User: The target is the HTH-type transcriptional regulator SarZ from Bacillota.

Target sequence: MSLKLVDTNISQLVREVSRKMDTILFPISDEYNLTNMKYKVLQEINKKNTANIGEIGQALGIADGNISNMCKKLEKEGYLKRTRSIEDERIVTVTLTDKGIEAVKNVKDELEKKYKNCKEDLTDEELEQIIYSFVILNKHLDNLASFE

Starting minibinder: SKEEKERYEKAYEEGLKKLKKLYKKLRKKGYSKKEAREEVRELHKLFEAIYRFLDFYFNYVLGDDDEEQ

Predicted complex (target, then binder):
Amino acid sequence: MSLKLVDTNISQLVREVSRKMDTILFPISDEYNLTNMKYKVLQEINKKNTANIGEIGQALGIADGNISNMCKKLEKEGYLKRTRSIEDERIVTVTLTDKGIEAVKNVKDELEKKYKNCKEDLTDEELEQIIYSFVILNKHLDNLASFE
Amino acid sequence: SKEEKERYEKAYEEGLKKLKKLYKKLRKKGYSKKEAREEVRELHKLFEAIYRFLDFYFNYVLGDDDEEQ
């Protein structure tokens, strides 16, 4: 297939950025016995207060089976509760337990403690360029999705 | 700031919806399920990498701006 929406060199840069982000998070999340992915799941639930598993998977780019298995593990470990909808059994709602809320808070506090002094790392101009690039990419997706 | 956070978070959520539409369009154009998933996945990874950085920066480098001034 000749369609490649993302160039190979760009894909490599994306993987490098993702690996670096994992390196930043892992030492701190590991102190609380959370893998990077487990922490990201708990954080996403915390942002939404109440979410179904599909919404979490969509936000994190995780296949439905993988996110469901992760949430089962997190429930077994006491971080969240899963509740199946009576009206539609395909919908499983997740909420954080007190342990889950505390875990997200602890990791957040340690990340802020470690990295808040680095805010001079980006200029305001550089940060806006990154945000604007994201907005432009999103608008371009409209073009890709609407054309034949 | 709070407004900047809302900008990139909204863009990410909208982008995820557009990626679903793109998958359907690629399937209509004759790409196999495997081909369409692979192309959309690569765009999703790009989108996610930018989102992860911005989310990290605003939440942990800049901190919570909702506190009193």

All structures and binding effects here are predicted from modelled interfaces, not measured. What does the binder change Lys18Leu/Leu46Tyr do?

Expert: It is predicted to bind more weakly, so the starting design remains the current lead. In helix 1, Lys18 hydrogen-bonds to target Asn138 and forms a salt bridge with Asp142, which a leucine side chain cannot do. In helix 2, Leu46 rests against target Val14 and Leu137. The variant has no reliable placement, leaving the cause uncertain.

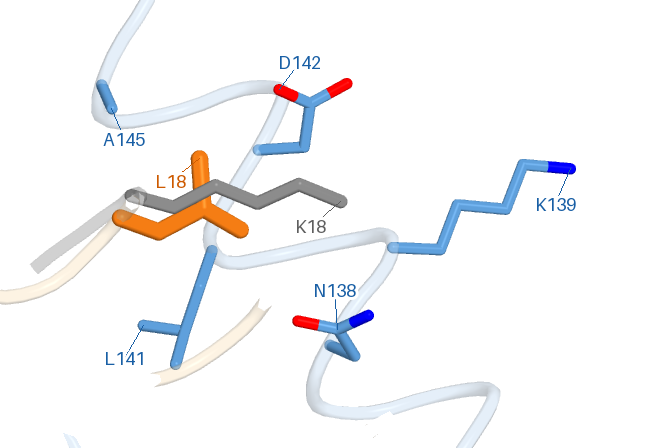
Lys18Leu near target Asn138 and Asp142, with the old side chain gray, the new one orange and target residues blue. Throughout, dashed lines are the polar contacts of just the one model drawn; only those that persist from model to model count as bonds in the text.

User: What about Lys25His/Leu54Asp?

Expert: A large predicted loss. Lys25, in helix 1, contacts target Ala145 and Phe147, while Leu54, in helix 2, meets target Ile130 and Ile131. A charge against those isoleucines is probably costly, though the new geometry is unclear.

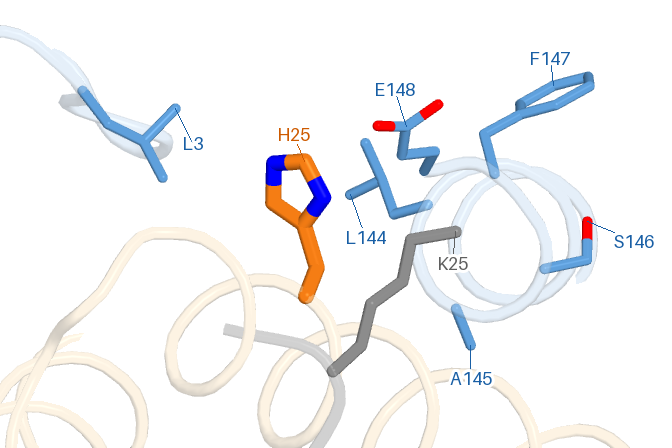
Lys25His, overlaid on the earlier pose, near target Ala145 and Phe147.

User: And Phe47Leu/Leu54His?

Expert: This is expected to reduce affinity sharply. Phe47, in helix 2, lies against target Phe134, Leu137, Asn138 and Leu141. The step shrinks it and makes position 54 more polar, but yields no dependable structure to interpret.

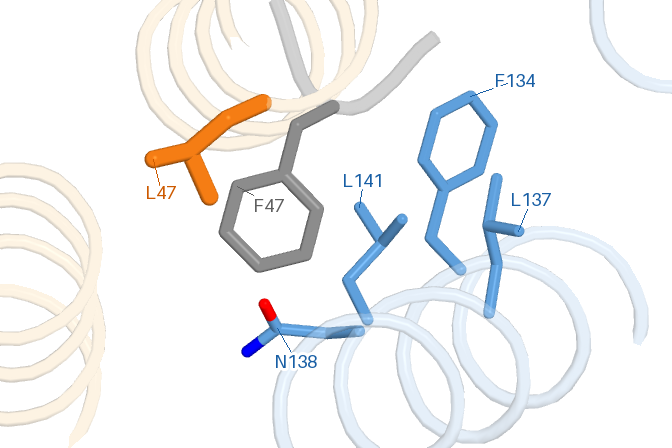
Phe47Leu beside target Phe134, Leu137 and Leu141.

User: What does Gly15Ser do?

Expert: It is predicted to bind more tightly and becomes the current lead. This helix 1 position keeps its backbone hydrogen bond to target Asn138, and some contacts elsewhere disappear, so contacts do not explain the gain. Serine may steady the helix relative to flexible glycine.

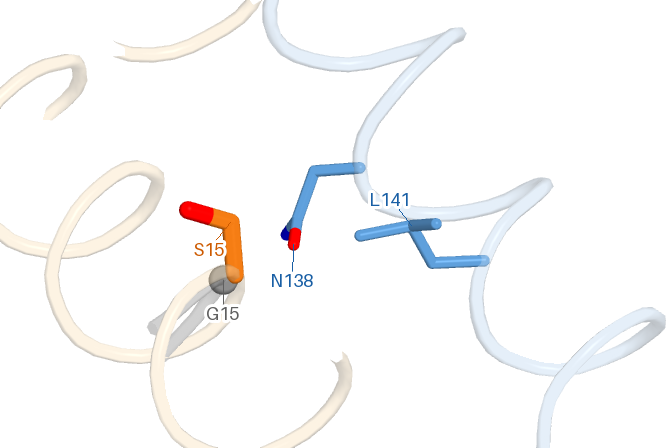
Gly15Ser beside target Asn138 and Leu141.

User: With Ser15 in place, how does Tyr12Arg/Lys45Met fare?

Expert: It gives a predicted loss. In helix 1, Tyr12 contacts target Ala59 and Phe134; arginine instead pairs with target Glu44 but approaches the like-charged Lys48. Binder Met45, in helix 2, reaches target Arg15. The binder also shifts, breaking its Arg7 salt bridge to target Glu128.

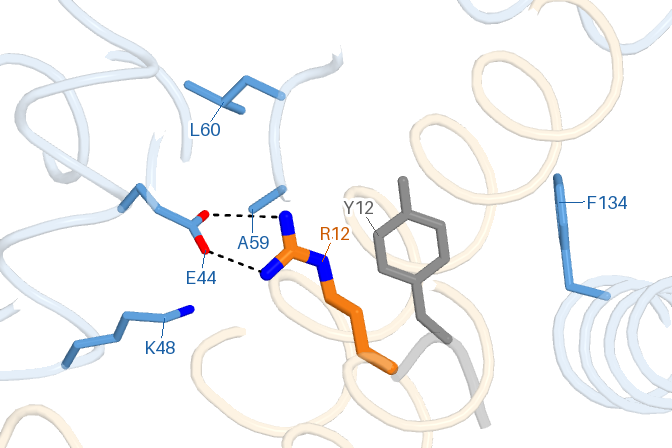
Tyr12Arg among target Glu44, Lys48, Ala59 and Phe134.

User: And Ala11Glu/Tyr60Val?

Expert: Predicted affinity is about the same, so neither is kept. Glu11, in helix 1, adds contact with target Val135 and hydrogen bonds to Asn138. Val60, late in helix 2, still touches target Leu111 but loses tyrosine's bonds to Tyr39 and Gln43. The effects may cancel, or both be small.

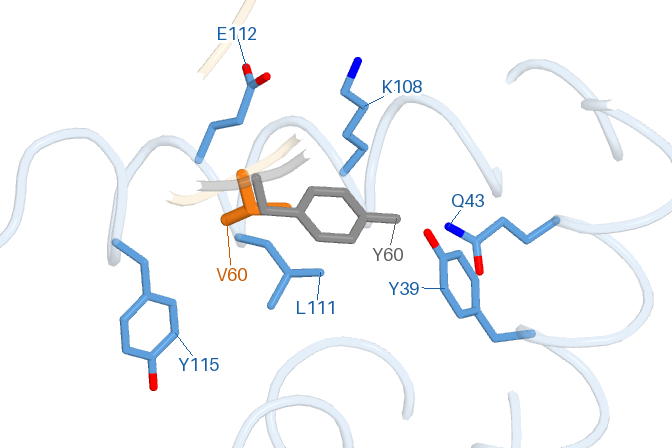
Tyr60Val near target Tyr39, Gln43 and Leu111.

User: What happens with Leu46Ala/Leu54Tyr?

Expert: The design is predicted to bind far more weakly, with no trustworthy pose. Alanine may fall short of target Val14, while tyrosine may crowd target Ile130 and Ile131.

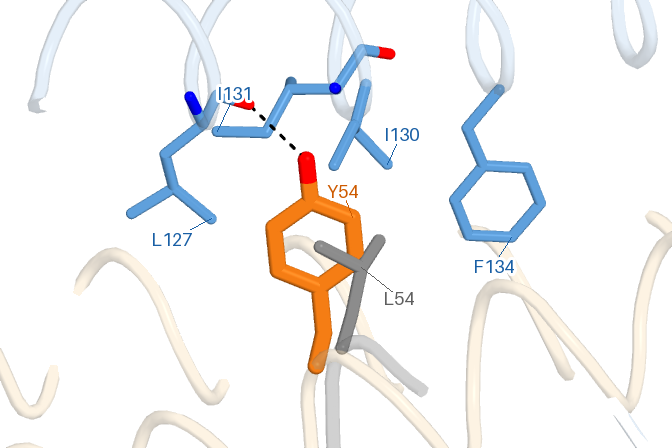
Leu54Tyr beside target Ile130 and Ile131.

User: How about Leu54Val/Glu67Trp?

Expert: That is expected to reduce affinity. Val54 keeps target Ile131 but loses Ile130, while binder loop position 67 makes no lasting contact before or after. Valine's shorter reach and lower helix preference are plausible causes.

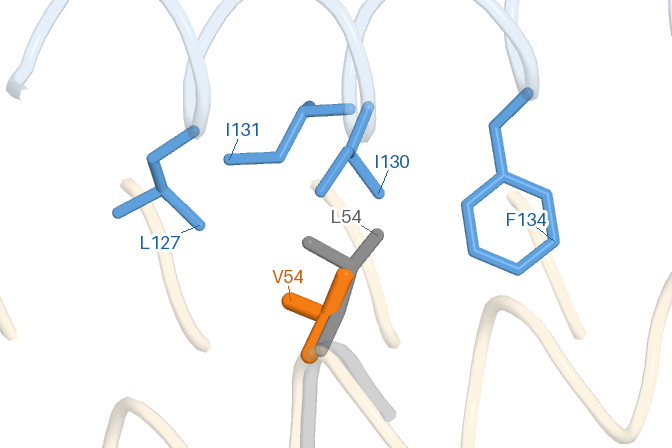
Leu54Val near target Ile130, Ile131 and Phe134.

User: And Ala11Met alone?

Expert: Predicted binding is essentially unchanged, and the current lead stays. Methionine retains target Phe134 and adds Val135, perhaps offset by the loss of binder Arg7's salt bridge and binder Glu14's hydrogen bond.

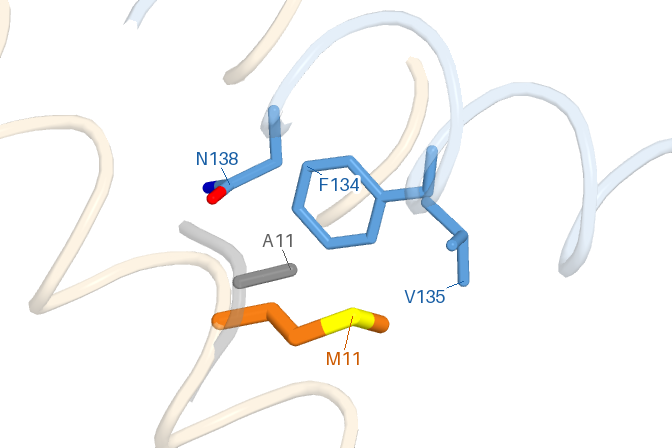
Ala11Met beside target Phe134, Val135 and Asn138.

User: What does Leu22Phe/Leu26Ile give?

Expert: A predicted loss. In helix 1, Phe22 keeps target Leu144 and trades Ala145 for Leu3 and Leu5, while binder position 26 only grazes target Leu3 either way. These contacts offer no clear explanation.

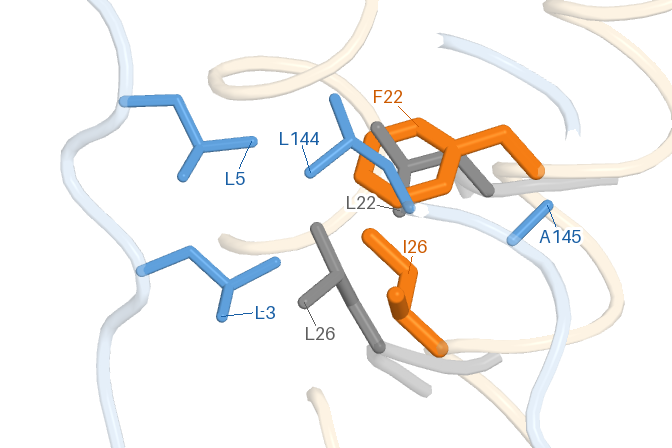
Leu22Phe/Leu26Ile near target Leu3, Leu5 and Leu144.

User: What about Tyr60Phe?

Expert: No real change in affinity is predicted, so it is not adopted. Removing the hydroxyl removes hydrogen bonds to target Tyr39 and Gln43, while the ring stays against Lys108 and Leu111. Those bonds apparently add little, perhaps because water can replace them.

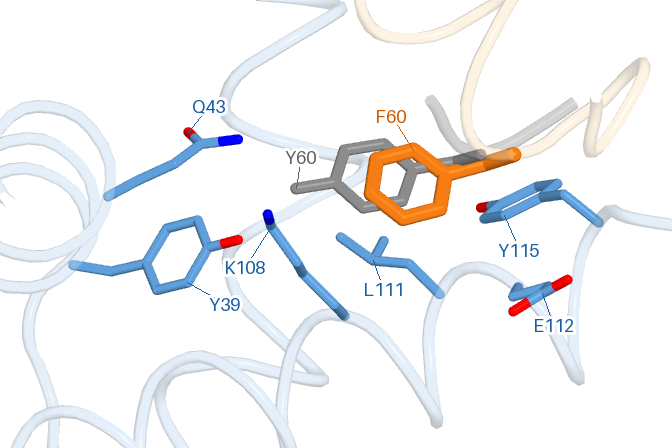
Tyr60Phe among target Tyr39, Gln43, Lys108 and Leu111.

User: And Tyr8Ile/Lys18Leu?

Expert: This variant is predicted to bind more weakly. Ile8, in helix 1, keeps target Phe134 and adds Ile131, but binder Leu18 gives up the polar links to target Asn138 and Asp142. Both steps containing Lys18Leu lose ground, which implicates it without isolating it.

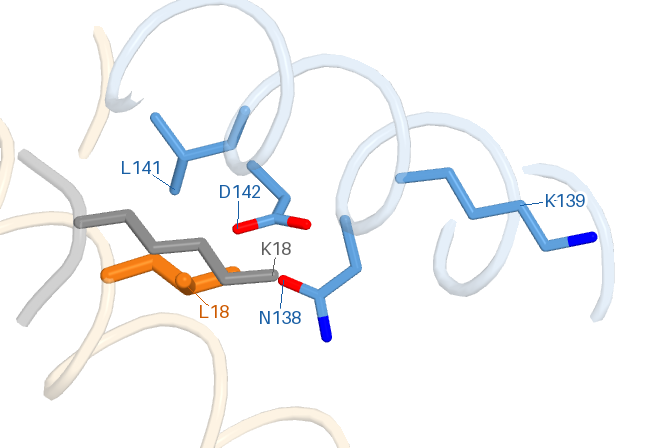
Lys18Leu beside target Asn138, Leu141 and Asp142.

User: How does Glu39Leu/Phe56Leu do?

Expert: It is expected to reduce affinity. Both helix 2 positions lose contacts: residue 39 leaves target Leu3 and the Leu5 backbone, while residue 56 keeps target Met21 but loses Ile24 and Tyr115. Either could be responsible.

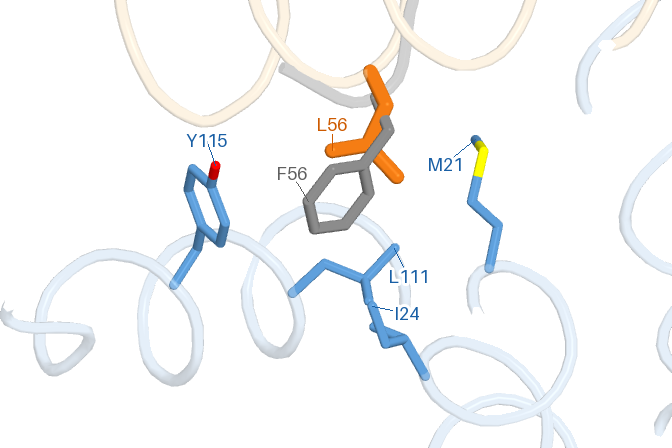
Phe56Leu near target Met21, Ile24 and Tyr115.

User: What about Phe47Ala/Tyr60Val?

Expert: A predicted gain, making this the current lead. Ala47 gives up most of the ring's packing, and Val60 sits against target Leu111 and Glu112. Meanwhile, binder Ala11 and Ser15 gain hydrogen bonds to target Asn138, and binder Leu43 reaches target Leu141. Less bulk may let the neighbours settle better, though neither mutation is tested alone.

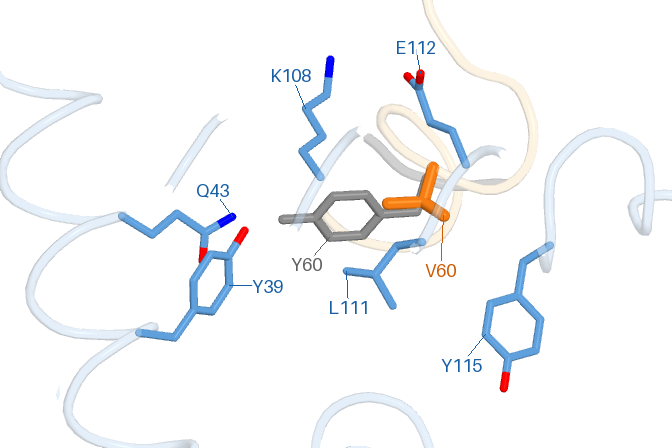
Tyr60Val beside target Leu111 and Glu112.

User: From there, what does Lys25His/Ala47Trp do?

Expert: It is predicted to bind much more weakly. His25 retains most of lysine's contacts, and Trp47 restores packing around target Phe134 and Leu141, yet the newly gained bonds to target Asn138 vanish. The large ring may displace its neighbours, although His25 could share the blame.

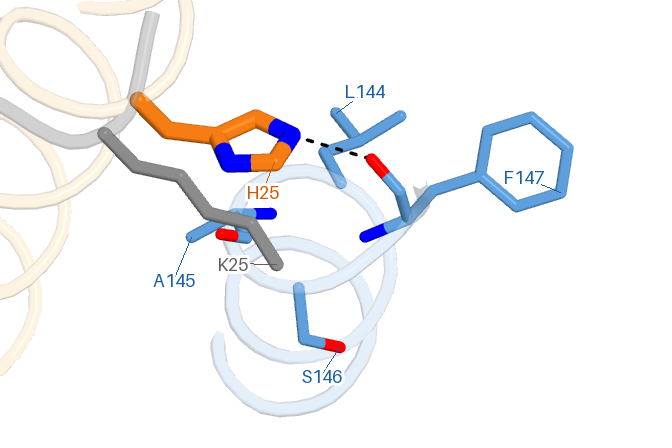
Lys25His near target Ala145, Ser146 and Phe147.

User: And Phe53His/Tyr57Phe?

Expert: The predicted loss is large. In helix 2, the more polar His53 only brushes target Leu122 and Ile130, where phenylalanine packs. Binder Phe57 keeps target Leu122 and Leu127 but lacks the hydroxyl that bonds to the Lys119 backbone. Both changes may contribute.

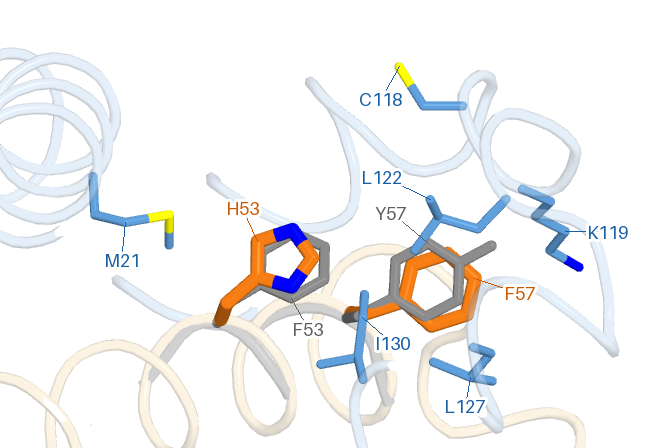
Phe53His/Tyr57Phe among target Lys119, Leu122, Leu127 and Ile130.

User: What happens with Glu4Met/Ala11Tyr?

Expert: The pair is expected to enhance affinity and joins the current lead. In helix 1, Met4 replaces a negative charge near target Glu128 with packing against Glu128 and Ile131. Binder Tyr11 extends beyond target Phe134 to Ile131 and Val135. Relieved repulsion and broader hydrophobic cover plausibly outweigh binder Asp55's lost polar contacts.

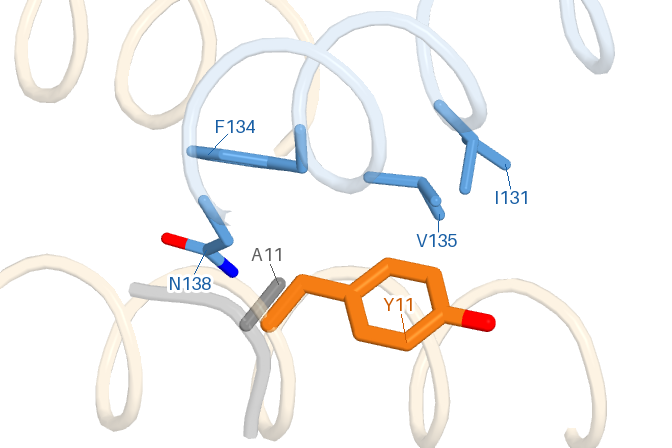
Ala11Tyr beside target Ile131, Phe134 and Val135.

User: How about Lys29Arg/Leu46Ile?

Expert: Predicted affinity holds roughly level, so neither is kept. Arg29, in helix 1, loses lysine's hold on target Glu148, while binder Ile46 adds target Val6 and Ile10 to Val14 and Leu137, possibly compensating.

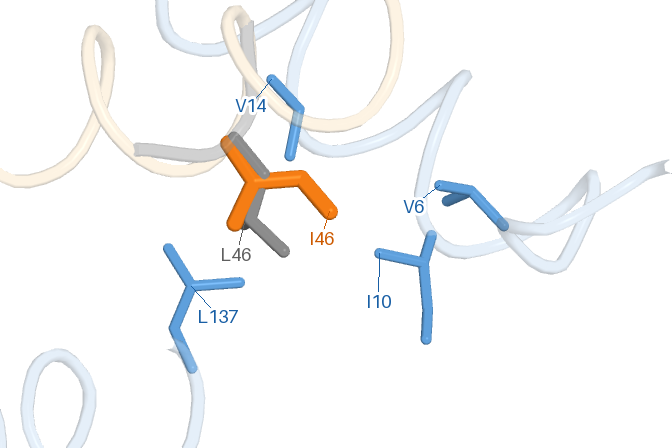
Leu46Ile among target Val6, Ile10, Val14 and Leu137.

User: And Lys25Val/Glu42Asp?

Expert: Little change in binding is predicted, and the current lead stands. Val25 loses hydrogen bonds to the target backbone at Ala145 and Phe147. The shorter Asp42, in helix 2, loses links to target Ser11 and Arg15. These polar contacts seem dispensable, or are offset by new contacts elsewhere.

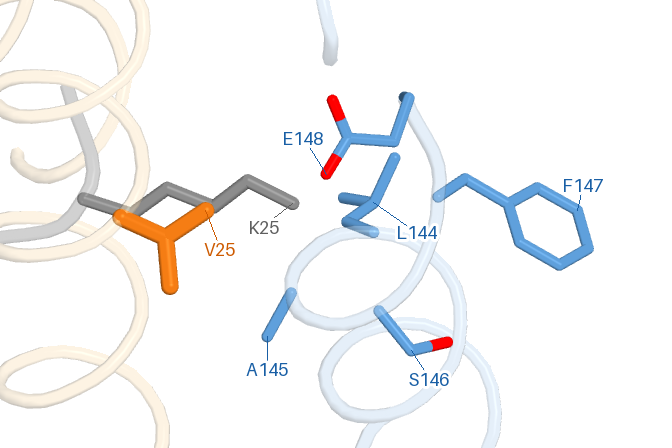
Lys25Val near target Ala145 and Phe147.

User: Which design is best overall, and what does this target want?

Expert: The best carries Glu4Met/Ala11Tyr/Gly15Ser/Phe47Ala/Tyr60Val and is predicted to bind far more tightly than the start.

Its sequence: SKEMKERYEKYYEESLKKLKKLYKKLRKKGYSKKEAREEVRELHKLAEAIYRFLDFYFNVVLGDDDEEQ

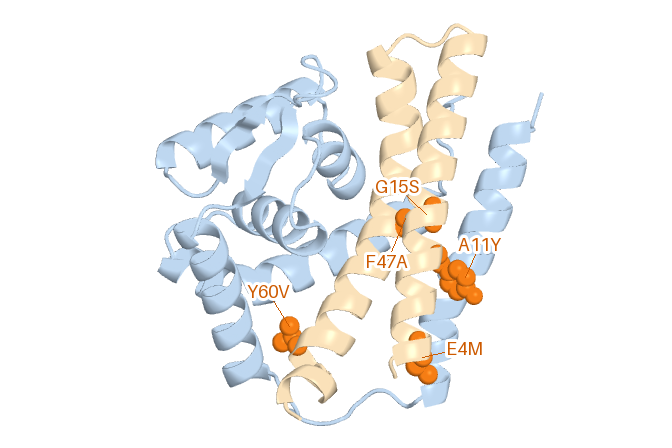
The final complex, with the target pale blue, the binder pale orange and side chains that differ from the start as orange spheres.

The predictions favor hydrophobic cover of the target surface from Leu122 to Val135, supplied by binder Met4, Tyr8, Tyr11, Tyr12, Phe53, Leu54 and Tyr57. Binder Phe56 adds an aromatic contact with target Met21, Ile24 and Tyr115, and position 46 suits leucine or isoleucine. Around target Asn138 and Asp142, they favor binder Ser15, a positive Lys18 and a small residue at 47. Binder positions 25, 42 and 60 appear able to spare their side-chain hydrogen bonds.

Since most mutations come in pairs, these preferences are largely inferences. The predictions argue against charged, polar, shorter or bulkier replacements for binder Leu54, and against histidine at 53, tryptophan at 47, arginine at 12 or leucine at 18.